# Mutations in a minibinder against a cyanobacterial nucleotidyl transferase domain protein

The target was a polymerase nucleotidyl transferase domain-containing protein from Cyanobacteriota. Its site combined a strand with neighboring helices and loops, offering exposed backbone, acidic side chains and hydrophobic patches.

Target sequence: MLRWPEPHQVLRQVETWAAEQAARVPSLERVAVFGSYGRGQAGVGSDLDLLLIDAHASGSQQERLLLWPLERLPLSCDALVLTPAEHSALLAEGSRFAGELRRDVRWVWPRRS

Starting binder, 63 residues: MSKEEKEELTEIRTKPDFKIVNNLNALAWDALLKEGDKELYDKIKSIVREIETEYFAFLLEMQ

This is the structural model for those sequences.
């Protein structure tokens, strides 16, 4: 019988991972999920879509990825690493993707209160 | 084949190569955001879907 990890367990693992990365890389400001996990609609076969806001991010997305050990997460990841300025600029574009981010982003780290 | 080799091969086959998939997703983002190349983005995402489909099919065969 095929078993896929429960979405809440995936979200908890993302939060734990993000806290570990923030301790290691202090410029990390926020981590979110988006796509199906952000919408609360994740199921069997769903990708893990991540947004990392890192004040010191630079270079290509491939270069940025080198800093983040995404393989420790329970699913393969579609990770987008942006500076705060890049994130603001992306949301301001009025693109279809910007609309998706505004609708679907669920911030999982830092924990509120 | 030794028991250890079977277990190692099974472990490899039950998990996708997350590094390859994660890197392809990063390349797709670079294509879209830096180059504005949606066609290349879509092609790369298609490859990712094929890899993930094979992984899901592999899991079903292990049932």
């Amino acid at each position: 019988m095929l078993r896929w990890p429960e979405p809440h367990q995936v979200l908890r693992q993302v939060e734990t991972w993000a806290a570990e990365q923030a301790a290691r890389v202090p410029s990390l400001e926020r981590v979110a999920v988006f796509g199906s996990y952000g919408r609360g609609q994740a199921g069997v076969g769903s990708d893990l879509d991540l947004l990392l806001i890192d004040a010191h991010a630079s270079g290509s997305q491939q270069e940025r990825l080198l800093l983040w050990p995404l393989e420790r997460l329970p699913l393969s990841c579609d990770a987008l690493v942006l500076t705060p300025a890049e994130h603001s600029a992306l949301l301001a574009e009025g693109s279809r993707f910007a609309g998706e981010l505004r609708r679907d982003v669920r911030w999982v780290w830092p924990r509120r209160s | 084949m030794s028991k250890e080799e079977k277990e190692e091969l099974t472990e490899i086959r039950t998990k996708p190569d997350f590094k390859i998939v994660n890197n392809l997703n990063a390349l797709a983002w670079d294509a879209l955001l830096k180059e504005g190349d949606k066609e290349l983005y879509d092609k790369i995402k298609s490859i990712v879907r094929e890899i993930e489909t094979e992984y899901f099919a592999f899991l079903l065969e292990m049932q």

In the binder's first helix, F18 lay against target E71, L75 and S76, while W29 sat among target F34, Q61, D78, L80 and F97. The second helix reached target L2, S76 and D78. Each mutant was made from, and compared with, the best design so far, called the template. All structures and outcomes were computational predictions of the interface, not measurements.

## N22S+K45V

N22S+K45V was predicted to impair binding. In the template, binder N22 grazed target L65, L70 and C77, and binder K45 formed a salt bridge with target D78. The mutant could not be placed reliably. Losing the charge pair was a plausible cause, though neither mutation was tested alone.

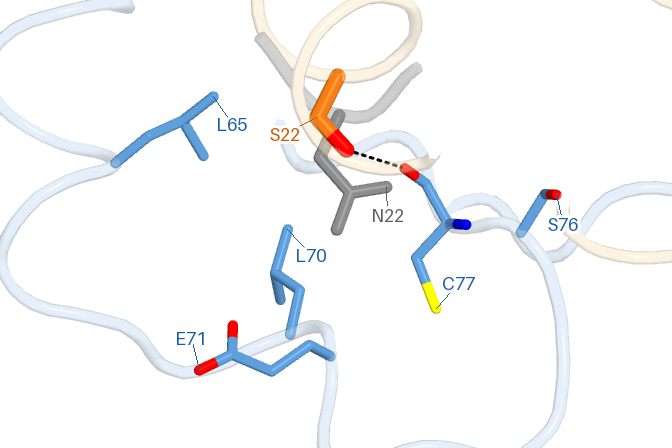
N22S near target L65, L70 and C77, with the old side chain gray, the new one orange and target residues blue. Here and below, any dashes link polar atoms that lie close in one sampled model; the discussion ignores those that don't recur across predictions.

## F18I+W29Y

Predicted affinity fell with F18I+W29Y. Binder I18 lost phenylalanine's contact with target L75. Binder Y29 reached target A79 but gave up F34 and the hydrogen bond to D78, suggesting that the smaller ring fitted less well. The hydrogen bond from binder E52 to target S76 also disappeared.

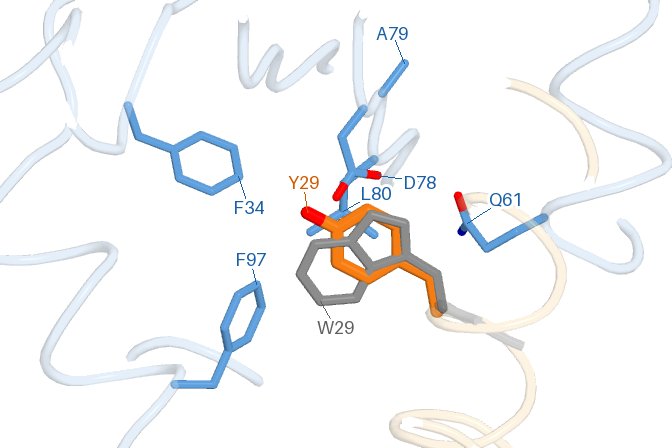
W29Y among target F34, Q61, D78, A79, L80 and F97.

## F18K+W29R

F18K+W29R left computed binding about unchanged and was not retained. Binder K18 kept the old contacts and added hydrogen bonds to the backbone of target E71 and L73. Binder R29 formed a salt bridge with target D78 but lost F34, L80 and F97, and binder E52 lost its bond to target S76. The polar gains may have offset these losses.

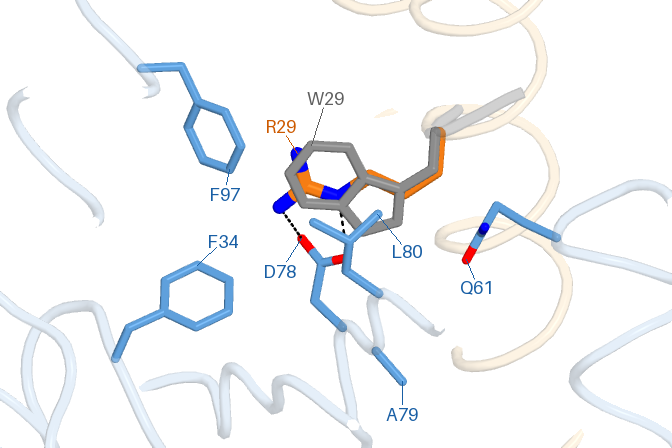
W29R among target F34, Q61, D78, L80 and F97.

## E52Q+F56I

E52Q+F56I was predicted to improve binding and became the template. Binder E52 had held a negative charge near target D47, whereas neutral Q52 hydrogen-bonded to D47 and kept the bond to S76. Binder I56 met target V44 and G45 instead of L2. Turning repulsion into a hydrogen bond probably helped, although the two mutations were not separated. Elsewhere, binder N22 and K34 gained contact with target C77 and S60, respectively, and binder F18 left target E71.

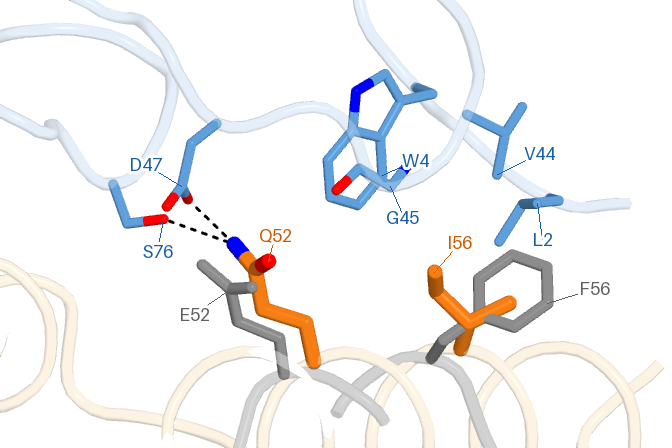
E52Q+F56I beside target L2, V44, G45, D47 and S76.

## N25Q+W29R

Computed binding went down with N25Q+W29R. The longer binder Q25 still touched target D78 but lost the hydrogen bond to the C77 backbone. Binder R29 paired with target D78 and retained Q61 and F97, but not F34 or L80. The salt bridge apparently did not make up for these combined losses.

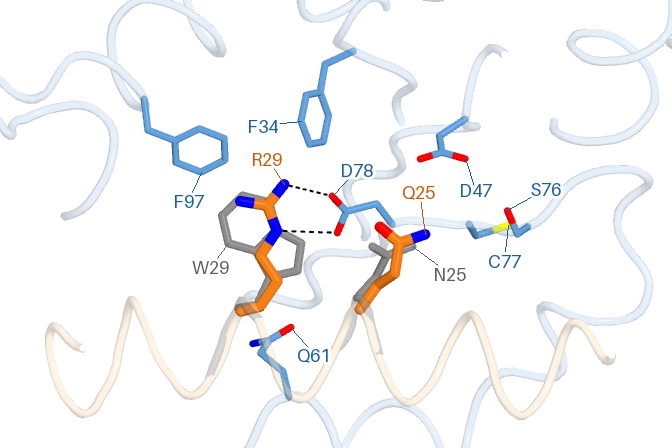
N25Q+W29R near target F34, Q61, C77, D78 and F97.

## F18Q+D30N

F18Q+D30N was expected to reduce affinity. Binder D30 had hydrogen-bonded to the backbone of target Q61 and Q62, at a helix start where negative charge is generally favorable, but N30 made no lasting contact. Binder Q18 traded target P74, L75 and S76 for L70, E71 and C77, bonding to the C77 backbone as binder N22 lost its own bond there. New backbone bonds from binder K15 and W29 to target E71 and A79 evidently did not compensate.

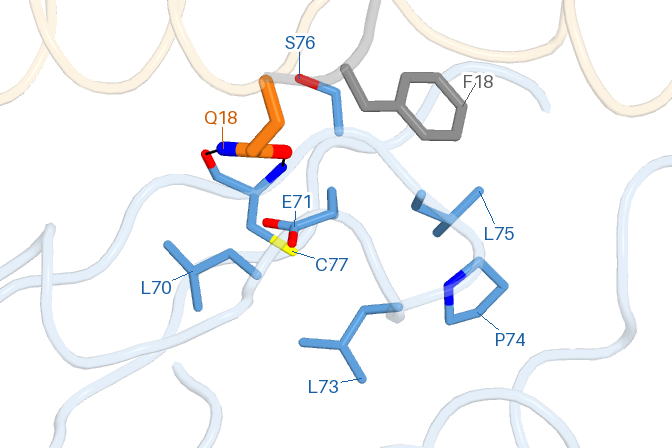
F18Q beside target L70, E71, P74, L75, S76 and C77.

## D30L+I56H

With D30L+I56H, predicted affinity fell sharply, and no dependable bound arrangement emerged. Leucine could not reproduce the hydrogen bonds from binder D30 to target Q61 and Q62, and histidine brought a polar ring to where binder I56 had met target V44 and G45. Either change may have contributed.

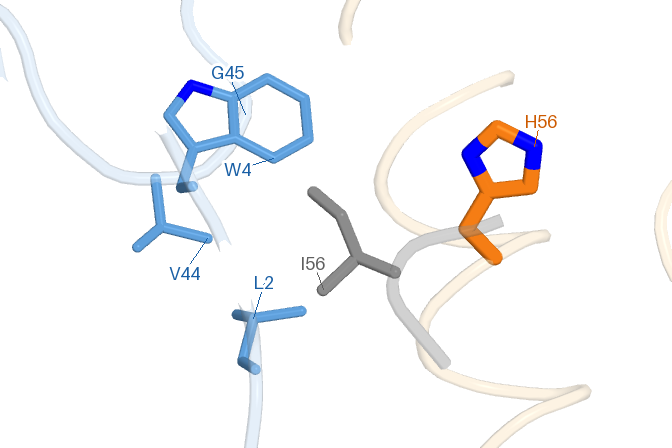
I56H, overlaid on the template's pose, near target L2, W4, V44 and G45.

## N25L+K45G

N25L+K45G was predicted to be very harmful. It removed the groups linking binder N25 to the target C77 backbone and binder K45 to target D78, and glycine may also have loosened the second helix. The mutant's position was too uncertain to assign new contacts.

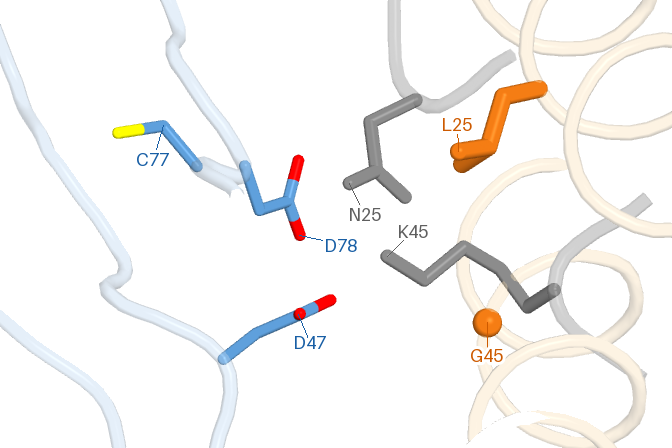
N25L+K45G, overlaid on the template's pose, near target D47, C77 and D78.

## N22G+L59R

N22G+L59R lowered predicted affinity. Binder G22 lost asparagine's hydrogen bond to target C77 and only brushed L65. Binder R59 scarcely reached target L2, against which leucine had rested. The binder shifted, its I56 moving from target V44 to W4, perhaps because both helices had lost a foothold.

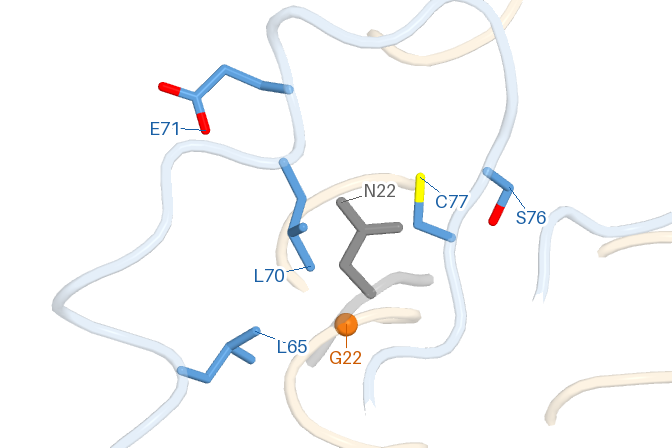
N22G near target L65, L70 and C77.

## F18L+N23D

F18L+N23D was predicted to be harmful. Binder L18 kept target L75 and S76 but lost P74, while binder position 23 remained at the fringe of target L65. Binder I56 and Q63 gained contacts with target W4 and L2, respectively, so the contacts did not clearly explain the decline.

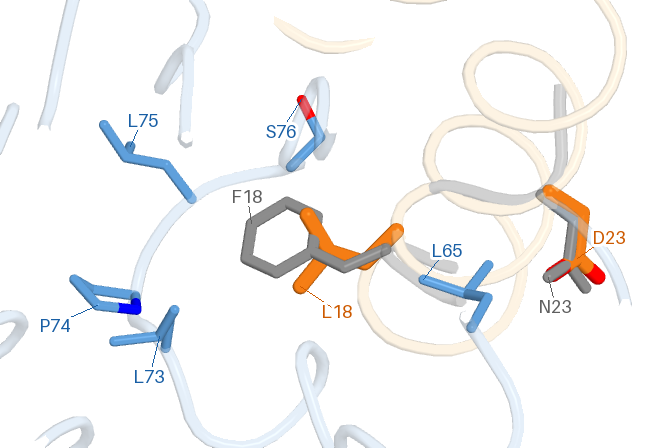
F18L+N23D near target L65, P74, L75 and S76.

## F18L+A26E

Computed binding dropped steeply for F18L+A26E, which had no trustworthy placement. Binder A26 had nestled against target Q61 and Q62, where a long, charged glutamate may not have fitted. The loss of the binder F18 ring from target P74, L75 and S76 could also have mattered.

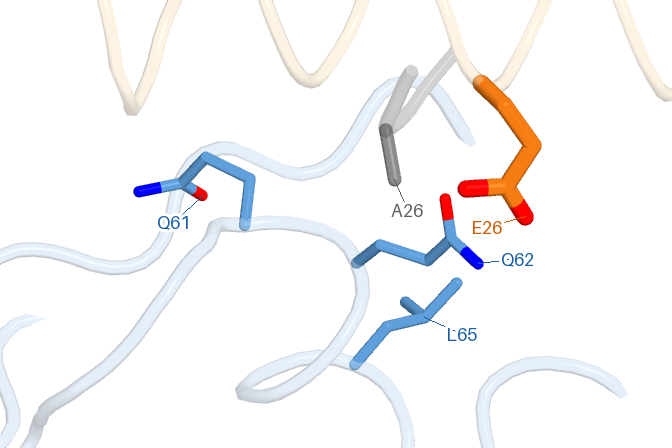
A26E, overlaid on the template's pose, beside target Q61, Q62 and L65.

## F18L+N22L

F18L+N22L was predicted to be harmless but offered no clear gain, so the template stayed. Binder L18 retained only target S76. Binder L22 lost the hydrogen bond to target C77 but lay against both C77 and L70, and binder Q63 bonded to the target L2 backbone. These additions may have balanced the losses.

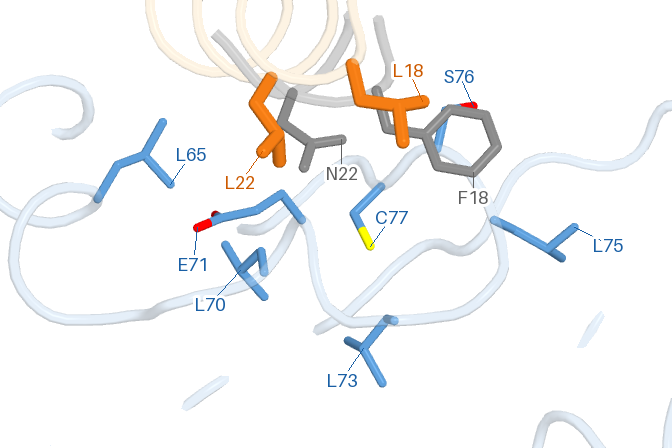
F18L+N22L near target L70, L75, S76 and C77.

## F18L+N23S

Predicted affinity declined with F18L+N23S. The binder shifted, leaving its L18 without a stable partner and its S23 skimming target Q62 rather than L65. Binder V21 and N22 also lost their hold on target S76 and C77, which may account for part of the decline.

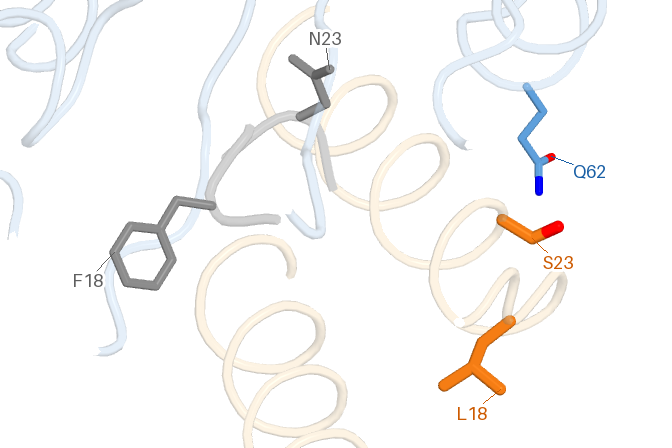
F18L+N23S with target Q62, the template overlaid on the mutant's pose.

## F18D+A26D

F18D+A26D was expected to reduce affinity greatly, and the complex could not be modelled with confidence. Binder F18 had covered target P74, L75 and S76, and binder A26 had abutted target Q61 and Q62. Burying carboxylates at these uncharged surfaces would probably be costly.

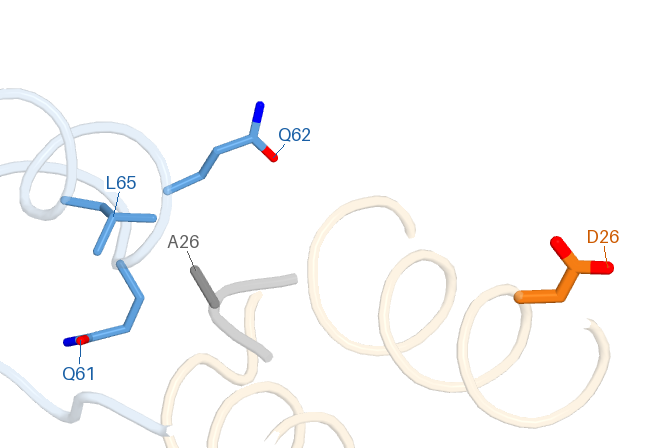
A26D, overlaid on the template's pose, beside target Q61, Q62 and L65.

## P16Y+N23Q

With P16Y+N23Q, predicted affinity rose substantially, and the mutant became the template. Neither proline nor tyrosine at binder position 16 made persistent target contact, and binder Q23, like N23, only grazed target L65. Binder I56 exchanged target V44 for W4, but that had also happened in poorer mutants. The contacts therefore did not explain the gain.

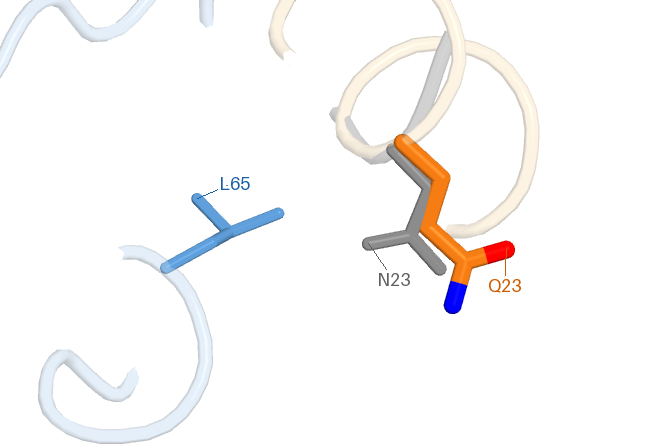
N23Q near target L65.

## A26Q+Q52F

A26Q+Q52F was predicted to impair binding severely. Binder Q26 added contact with target L65 and hydrogen bonds to the Q61 and A79 backbone, while binder N22 lost packing against target C77. Binder F52 touched target D47 but could not hydrogen-bond to it or to S76. Setting a nonpolar ring against that carboxylate may have outweighed the new bonds.

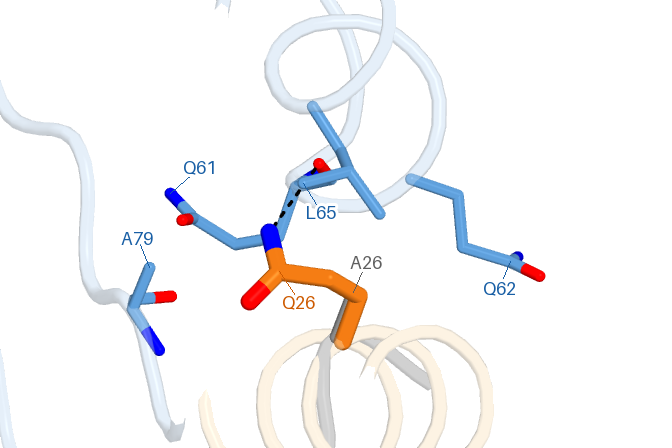
A26Q among target Q61, Q62, L65 and A79.

## P16Y+N23Q+E52Q+F56I

The best design carried P16Y+N23Q+E52Q+F56I, and its predicted binding was far better than that of the starting binder.

Final sequence: MSKEEKEELTEIRTKYDFKIVNQLNALAWDALLKEGDKELYDKIKSIVREIQTEYIAFLLEMQ

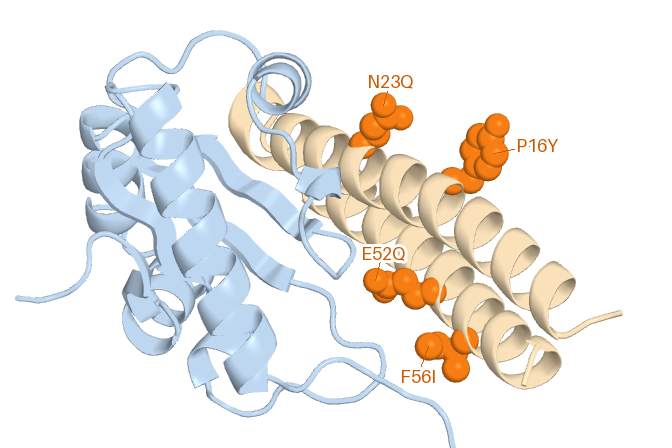
The final complex, with the target pale blue, the binder pale orange and the mutated side chains as orange spheres.

The predictions favored a polar center matched to the target strand and nearby loops. The amides of binder N22 and N25 bonded to the target C77 backbone, binder K45 paired with target D78, and neutral binder Q52 bridged target D47 and S76. Binder W29 supplied both a hydrogen bond to target D78 and a broad ring against L80 and F97, while the binder's small A26 and acidic D30 suited the helix start at target Q61 and Q62.

Hydrophobic side chains held the flanks, with binder F18 on target L75 and S76, and binder Y55, I56, L59 and L60 around target L2 and W4. Binder Y16 and Q23 were favored as a pair for reasons that remained unclear. F18K+W29R and F18L+N22L were tolerated, apparently because new contacts replaced old ones.

Since mutations were always paired, the warnings for single positions remained tentative. The predictions argued against an acid or a nonpolar ring at binder position 52, larger residues at 26, and removal of the polar groups at 25, 30 and 45.